# Reading a nanobody interface on a DUF2007 domain-containing protein

The target is a DUF2007 domain-containing protein from Sphingomonadales.

Target sequence: MALVEVARFHSDIEADLARAWLAAEGVDSVLFDTGMSWVGAAIPVRLMVDEADEDEARRLLSRDRGEWA

Starting nanobody, numbered sequentially along the chain: QVQLQESGGGLVQAGGSLRLSCAASGSTSSIDLYGWYRQAPGKEREQVAGIYRKNLTYYADSVKGRFTISRDNDTVYLQMNSLKPEDTAVYYCAAEDLSSYFFGGRKVYWGQGTQVTVSS

Folding the sequences together gives this model.
């Protein structure tokens, strides 16, 4: 079973909103690299899903961001 | 509070294998995400592999097909096969407590690292 990246965020708040949106639609996800930006590494947080959910996750994330909130 | 202890590093010739272990102790019941990172001299720390829950895994492209992450309760392993000199680095175990996600309130725990040196 593999995790695949479906989005990246430079804002923890936006990453949390995207994860919560997927959860509300029944798609489990996890954020990678959540602590790296704080220690001076300017890398984004990665939103990861089971590869079986990749297409559905990408479809849900392509909707208007206002629908996430 | 979580403590991570890596072991299994060492010197190995190219093409060889090593198995790293990371034993987690303390308040580990809410840890659902473990990972292995590595840092070579003069380079930034980079993710090598991750395991979410019991069996959802991620691998960096540079190690796919050669490295395998696995988890048995509070111990995480990295099986490293077909090692190359470019795999030489300090390898760090990381654990994340996902129950604490509030506006940057996440808790990430790091081990002290174990050296892996691959000679040609």
């Amino acid at each position: 079973m593999a995790l695949v990246e479906v989005a990246r965020f430079h804002s923890d708040i936006e990453a949390d909103l995207a994860r919560a949106w997927l959860a509300a639609e029944g798609v489990d996800s996890v954020l990678f690299d959540t602590g790296m930006s704080w220690v001076g590494a300017a890398i984004p947080v990665r939103l990861m899903v089971d590869e079986a959910d990749e297409d559905e996750a990408r479809r849900l994330l392509s909707r208007d961001r206002g629908e996430w909130a | 509070q979580v403590q991570l202890q890596e072991s299994g590093g060492g010197l190995v010739q190219a093409g060889g294998s090593l198995r790293l272990s990371c034993a987690a102790s303390g308040s580990t019941s809410s840890i659902d995400l473990y990972g292995w990172y590595r840092q070579a001299p003069g380079k930034e720390r980079e993710q090598v592999a991750g395991i979410y829950r019991k069996n959802l895994t991620y691998y960096a492209d540079s190690v796919k097909g050669r490295f395998t992450i696995s988890r048995d309760n509070d111990t995480v392993y990295l099986q490293m096969n077909s090692l190359k000199p470019e795999d030489t680095a300090v390898y760090y175990c990381a654990a994340e407590d996902l129950s604490s996600y509030f506006f940057g309130g996440r808790k990430v725990y790091w081990g002290q690292g174990t050296q892996v040196t691959v000679s040609s």

Every structure and every effect on binding described here is computed from models, and none has been tested at the bench.

## 1. Leu33→Asn + Asn55→Tyr

The first mutant changes Leu33 in CDR1 and Asn55 in CDR2 of the nanobody. It is predicted to impair binding severely, so the starting design stays the reference. In that reference, Leu33 packs against target Val30 and Phe32, hydrophobic residues on a strand, while Asn55 only grazes target Met1. The mutant yields no reliable placement, so we have no new contacts to read. A likely problem is polar Asn33 facing a greasy patch, though Tyr55 arrives with it and could share the blame.

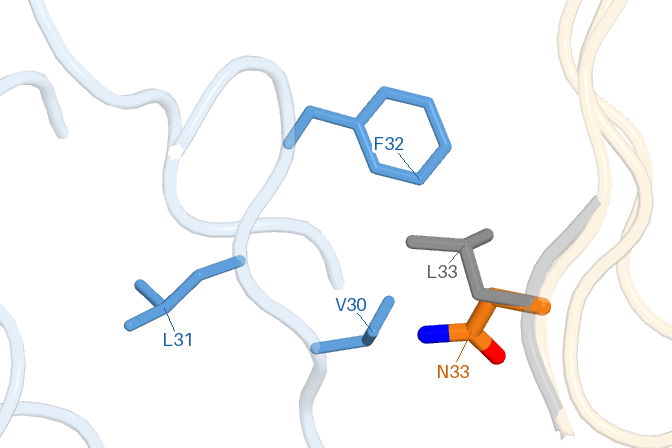
Close-up of Leu33→Asn, laid onto the earlier design's pose, with the old side chain gray, the new one orange and target residues Val30, Leu31 and Phe32 blue. Only one of the repeated predictions is pictured each time, with dashes for its possible hydrogen bonds; only those that persist from model to model count as bonds in the text.

## 2. Leu33→Asn + Asn55→Gly

Here Asn33 returns, now with Gly at position 55 in CDR2. Predicted affinity is again far lower, and the reference is unchanged. Leu33 gives up the same hydrophobic position beside target Val30 and Phe32, and Asn55 gives up its slight touch on Met1. Once more the model cannot settle the complex with confidence. Asn33 is common to both failures, with a large and then a minimal residue at 55. That fits the idea that a polar side chain suits this patch poorly, but neither mutant tests Asn33 alone.

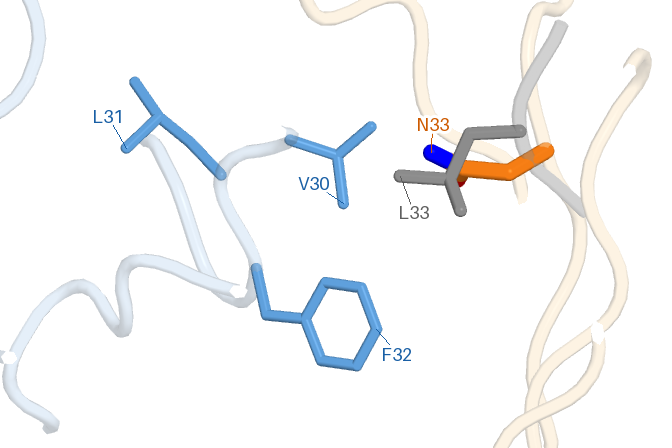
Close-up of Leu33→Asn with target residues Val30, Leu31 and Phe32.

## 3. Leu33→Ile + Tyr52→Phe

This mutant keeps position 33 hydrophobic and removes the hydroxyl from Tyr52 in CDR2. It is a much poorer predicted binder, and we keep the reference. Before the edits, Tyr52 hydrogen-bonds to target Asp28, in a loop, and packs against Asp28 and Val30. Phe52 remains aromatic but cannot make that side-chain hydrogen bond, which may explain part of the loss. Ile33 changes the shape beside Val30 and Phe32 at the same time. With no dependable pose, the two effects cannot be separated.

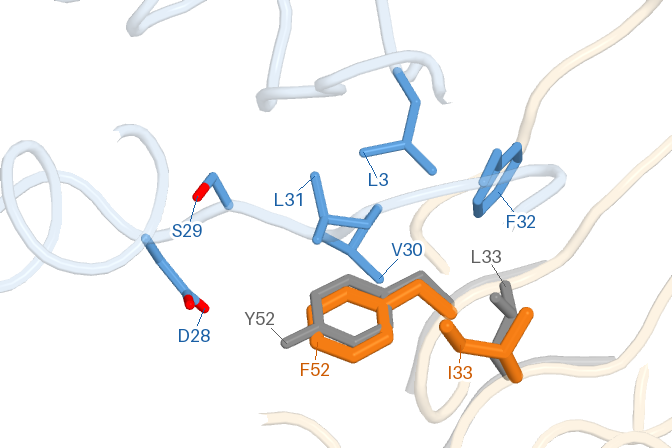
Close-up of Tyr52→Phe and Leu33→Ile with target residues Leu3, Asp28, Ser29, Val30, Leu31 and Phe32.

## 4. Leu33→Val + Tyr58→Trp

Now position 33 becomes Val, and Tyr58 in CDR2 becomes Trp. This pair is predicted to improve binding, so both edits carry forward into the new reference. Val33 still packs on target Phe32 but loses Val30. Tyr58 had packed on Phe32 and Met48 and hydrogen-bonded to Arg46; Trp58 instead packs on Leu3, Arg46 and Met48. The larger aromatic surface of Trp58 may more than repay the lost hydrogen bond. Val33 could also contribute, and nothing here isolates either edit.

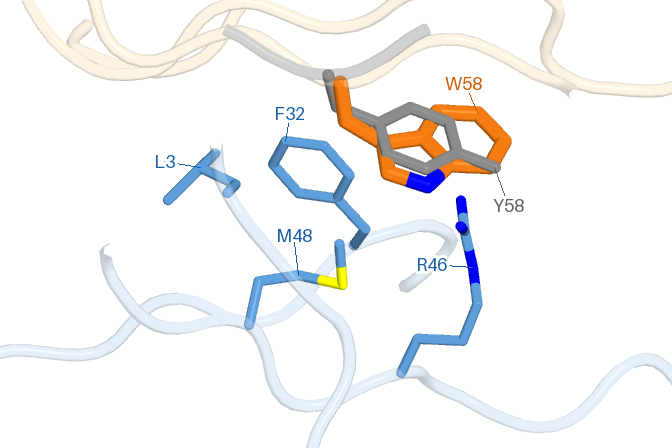
Close-up of Tyr58→Trp with target residues Leu3, Phe32, Arg46 and Met48.

## 5. Tyr52→His + Leu56→Ala

Both edits in this mutant fall in CDR2. The complex is predicted to be strongly destabilized, and the reference, with Val33 and Trp58, stands. Tyr52 is the residue that hydrogen-bonds to target Asp28 and packs on Asp28 and Val30. Leu56 packs on Met1, Leu3 and Asp50, all on strands. The mutant's pose is too uncertain to show what replaces these contacts. Ala56 offers much less hydrophobic surface than Leu, a plausible source of trouble, but His52 changes a second contact point at once.

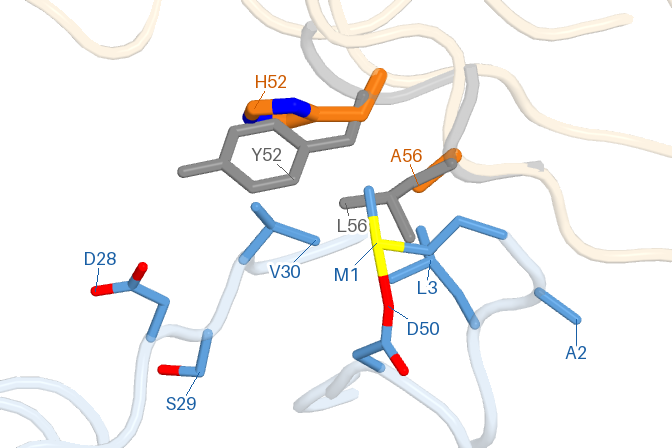
Close-up of Leu56→Ala and Tyr52→His with target residues Met1, Ala2, Leu3, Asp28, Ser29, Val30 and Asp50.

## 6. Tyr52→Trp + Glu96→Gln

Position 52 now receives Trp, and Glu96 in CDR3 becomes Gln. The modelled interaction gets stronger, and both edits join the reference. Trp52 loses the hydrogen bond to target Asp28, yet packs on Leu3, Asp28, Ser29 and Val30. Glu96 had hydrogen-bonded to and packed on Thr34. Gln96 keeps the hydrogen bond and adds side-chain hydrogen bonds to the backbone of Leu31 and Asp33. Elsewhere, Phe102 gains packing on Leu17 while Arg106 stops packing on Thr34. Neutral Gln96 may simply sit more comfortably near acidic Asp33 than Glu does; the share owed to each edit is unknown.

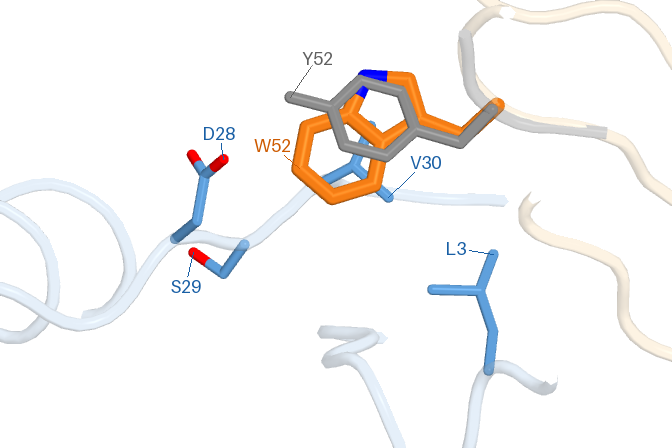
Close-up of Tyr52→Trp with target residues Leu3, Asp28, Ser29 and Val30.

## 7. Asn55→His + Leu56→Gly

We return to neighbouring CDR2 positions 55 and 56. This mutant is a poorer predicted binder, so neither edit is kept. His55 gains a backbone-to-backbone hydrogen bond with target Met1, where Asn55 had made only slight contact. Gly56, however, merely brushes Met1 and Leu3, and Leu56's packing on Asp50 disappears. Thr57 also loses its side-chain hydrogen bond to the backbone of Met1, Arg45 no longer packs on Met36, and Val108 leaves Thr34. The missing hydrophobic side chain at 56 probably outweighs the new hydrogen bond.

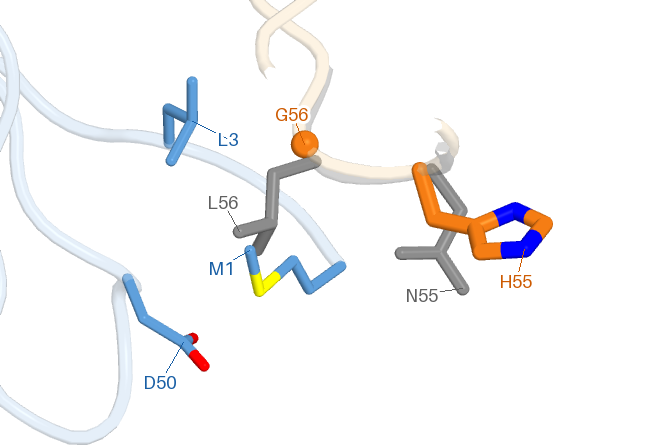
Close-up of Leu56→Gly and Asn55→His with target residues Met1, Leu3 and Asp50.

## 8. Trp52→His + Lys107→Leu

This mutant replaces Trp52 with His and Lys107, in CDR3, with Leu. Predicted affinity falls sharply, leaving the reference as it was. Trp52 is the one with clear contacts to lose: it packs on target Leu3, Asp28, Ser29 and Val30. Lys107 has no steady contact with the target. His is smaller and more polar than Trp, so it may cover this mixed surface less well. The modelled complex is not well defined, however, and an effect of Leu107 cannot be excluded.

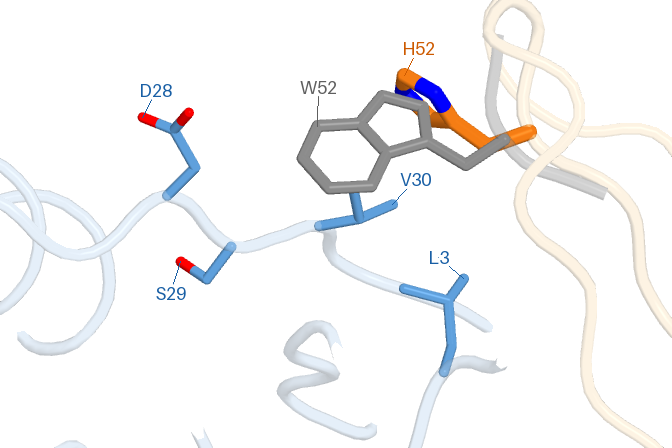
Close-up of Trp52→His with target residues Leu3, Asp28, Ser29 and Val30.

## 9. Arg53→Lys + Trp58→Tyr

Two more CDR2 edits: Lys replaces Arg53, and Tyr returns at 58. The mutant is predicted to impair binding, and the reference holds. Lys53 preserves the salt bridge with target Asp28, as expected from its positive charge. Tyr58 regains packing on Phe32 and the hydrogen bond to Arg46, keeps Arg46 and Met48 packing, but loses Leu3. Val108 also drops its packing on Gly35, and Trp110 its packing on Val39. The smaller aromatic surface at 58 is a reasonable suspect, although the Lys edit is not cleared.

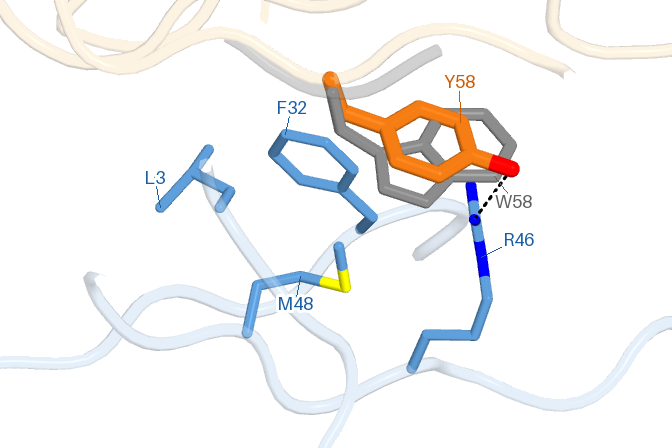
Close-up of Trp58→Tyr with target residues Leu3, Phe32, Arg46 and Met48.

## 10. Trp52→His + Tyr101→Val

His is placed at 52 again, this time alongside Tyr101→Val in CDR3. The result is a far weaker modelled interaction, and the reference does not move. Trp52 covers target Leu3, Asp28, Ser29 and Val30, while Tyr101 packs on Arg19, in a helix, and Leu31, on a strand. Val is smaller than Tyr and lacks its aromatic ring, so reduced packing is one possible cause. No trustworthy arrangement emerges for either new residue, and their separate effects stay hidden.

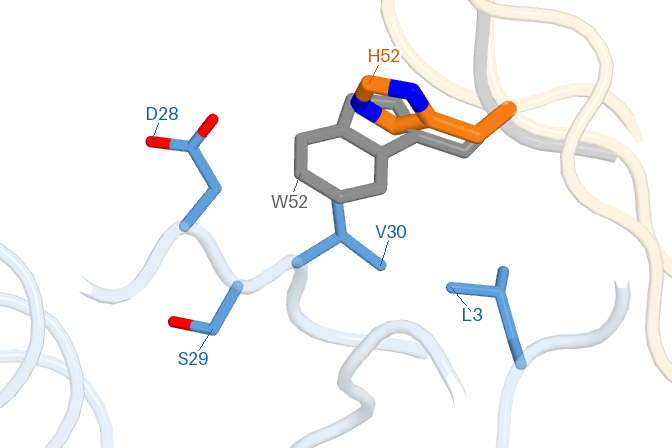
Close-up of Trp52→His with target residues Leu3, Asp28, Ser29 and Val30.

## 11. Trp58→Ile + Phe102→Tyr

This mutant puts Ile at 58 and Tyr at 102 in CDR3. It is predicted to destabilize the complex badly; the reference remains. Ile58 still packs on target Leu3 and Met48 and picks up Phe32, but loses Arg46. Phe102 had packed on Asp16, Leu17 and Ala20 along a helix, whereas Tyr102 finds no lasting contact there. Arg106 regains Thr34, while Arg45, Val108 and Trp110 lose packing on Met36, Gly35 and Val39. Losing the hydrophobic hold on the helix may be costly, but the change at 58 is tied up with it.

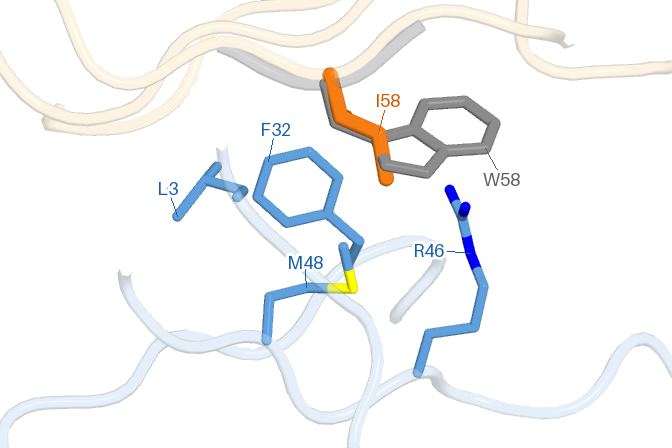
Close-up of Trp58→Ile with target residues Leu3, Phe32, Arg46 and Met48.

## 12. Trp58→Tyr + Phe102→Leu

Tyr is back at 58, now paired with Leu at 102. Predicted affinity is lower, and neither edit survives. As before, Tyr58 packs on target Phe32, Arg46 and Met48 and hydrogen-bonds to Arg46, without reaching Leu3. Leu102 is hydrophobic, yet it only skims Asp16 and Ala20 and loses Leu17. Arg106 again gains Thr34, and the packing of Arg45 on Met36, Val108 on Gly35 and Trp110 on Val39 is lost. Less aromatic surface at both edited positions is a plausible common thread.

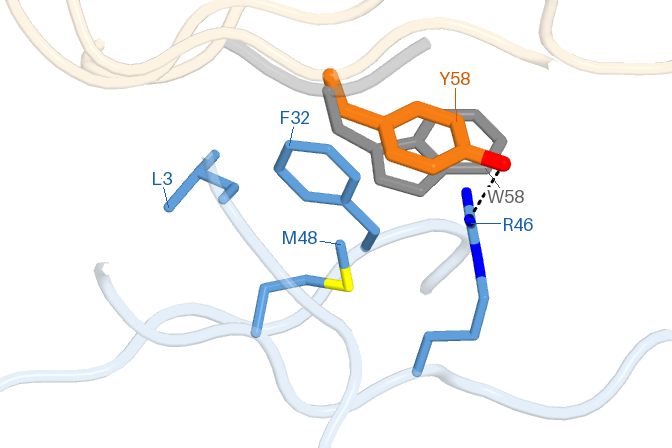
Close-up of Trp58→Tyr with target residues Leu3, Phe32, Arg46 and Met48.

## 13. Trp58→Lys + Phe102→Arg

Here two aromatic residues become positively charged. The mutant is a far poorer predicted binder, so the reference keeps Trp58 and Phe102. Trp58 packs on target Leu3, Arg46 and Met48; Phe102 packs on Asp16, Leu17 and Ala20. Lys58 would bring positive charge towards Arg46, which is likely unfavourable. Arg102 might in principle suit Asp16, but the model gives no confident evidence of such a pairing, and the edits cannot be judged apart.

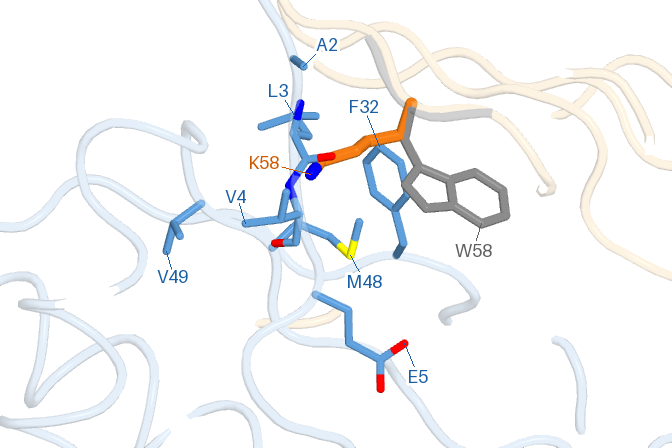
Close-up of Trp58→Lys, laid onto the earlier design's pose, with target residues Ala2, Leu3, Val4, Glu5, Phe32, Met48 and Val49.

## 14. Leu56→Ile + Arg106→Trp

The edits are a subtle swap at 56 and a drastic one at 106 in CDR3. Binding is predicted to suffer greatly, and the reference is retained. Ile56 keeps target Met1 and Leu3 but loses Asp50. Arg106 had formed salt bridges with Asp12 and Asp16 on a helix; Trp106 packs on both, plus Leu31 and Thr34, without any charge to pair. That missing charge is the likeliest explanation. Trp58 gains Phe32, but Thr57 loses its side-chain hydrogen bond to Met1's backbone, Tyr101 loses Arg19, and Phe102 loses Asp16.

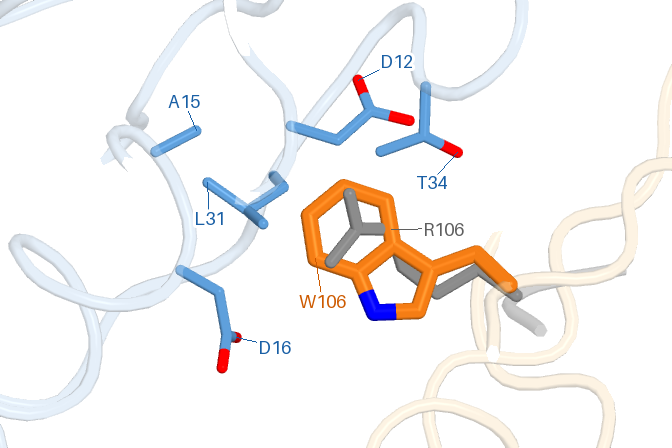
Close-up of Arg106→Trp with target residues Asp12, Ala15, Asp16, Leu31 and Thr34.

## 15. Trp58→Phe + Leu98→Phe

Position 58 takes Phe, and so does Leu98 in CDR3. The modelled interaction becomes much weaker, and the reference stays put. Phe58 packs on target Phe32, Arg46 and Met48 but not Leu3. Leu98 had lightly touched Val30; Phe98 packs on Arg19 instead. Val108 and Trp110 lose their packing on Gly35 and Val39. Phe58 is smaller than Trp, which may matter, but the contacts alone do not account for so large a drop.

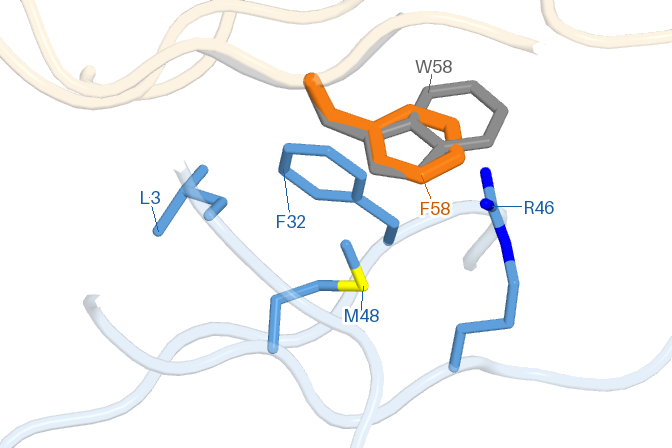
Close-up of Trp58→Phe with target residues Leu3, Phe32, Arg46 and Met48.

## 16. Val33→Tyr + Arg53→Gly

This mutant enlarges position 33 and strips the side chain from position 53. It is predicted to bind far less well, so the reference is again unchanged. Tyr33 packs on target Val30 as well as Phe32, and Trp58 and Gln96 gain packing on Phe32 and Thr34. Against that, Gly53 cannot form Arg53's salt bridge with Asp28, and Val108 and Trp110 lose Gly35 and Val39. The lost charge pair is a sensible suspect, though bulky Tyr33 may also disturb the fit.

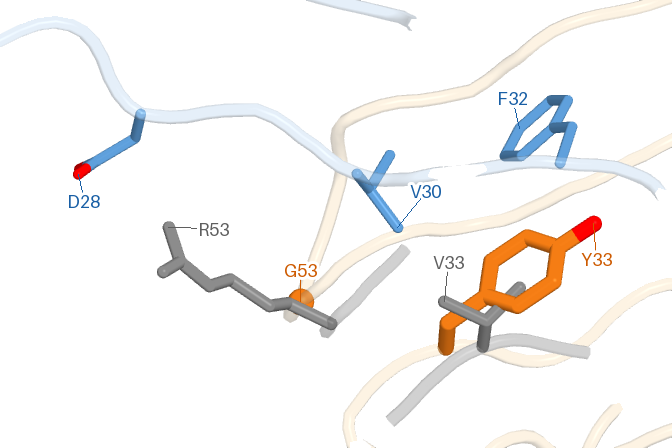
Close-up of Val33→Tyr and Arg53→Gly with target residues Asp28, Val30 and Phe32.

## What this target wants from a binder

The best design overall is the reference reached with Glu96→Gln and Tyr52→Trp, added to Leu33→Val and Tyr58→Trp. It is predicted to bind far better than the start, with moderate confidence in its interface.

Final nanobody sequence: QVQLQESGGGLVQAGGSLRLSCAASGSTSSIDVYGWYRQAPGKEREQVAGIWRKNLTWYADSVKGRFTISRDNDTVYLQMNSLKPEDTAVYYCAAQDLSSYFFGGRKVYWGQGTQVTVSS

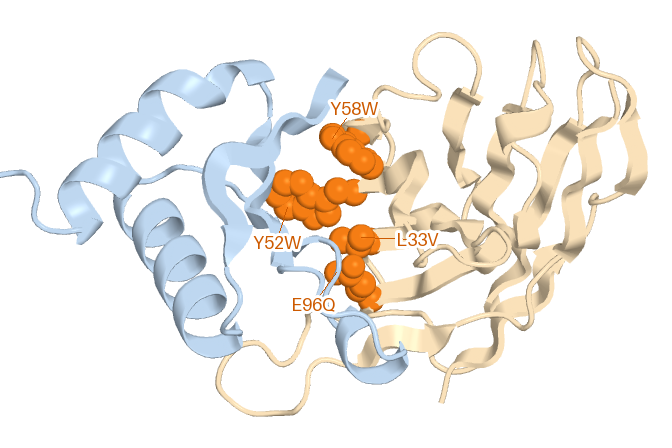
The whole final complex, with the target pale blue, the nanobody pale orange and the side chains that differ from the start shown as orange spheres.

The predictions favor broad aromatic packing from CDR2. At 52, Trp covers target Leu3, Asp28, Ser29 and Val30; His fares badly with every partner tried, and Phe does too in its one pairing. At 58, Trp reaches Leu3, Arg46 and Met48, while Tyr, Phe, Ile and Lys all accompany losses. Leu56 suits Met1, Leu3 and Asp50, and Ala, Gly and Ile there all come with weaker predictions.

At 33, a compact hydrophobic residue looks best: Val sits in the improved design, while Asn, Ile and Tyr appear only in poorer ones. Phe102 is favored against the helix at Asp16, Leu17 and Ala20, over Tyr, Leu or Arg.

Charge and polarity matter at the edges. The models favor Arg53 facing Asp28 and Arg106 facing Asp12 and Asp16, so avoid discarding those positive charges. Gln96 is favored for its hydrogen bonds to Thr34 and to the backbone of Leu31 and Asp33.

These edits were always paired, so each preference is a working hypothesis, not an isolated effect. The safest design reading is to keep the large aromatics and the acid-facing arginines, and to avoid small or polar replacements where the target surface is hydrophobic.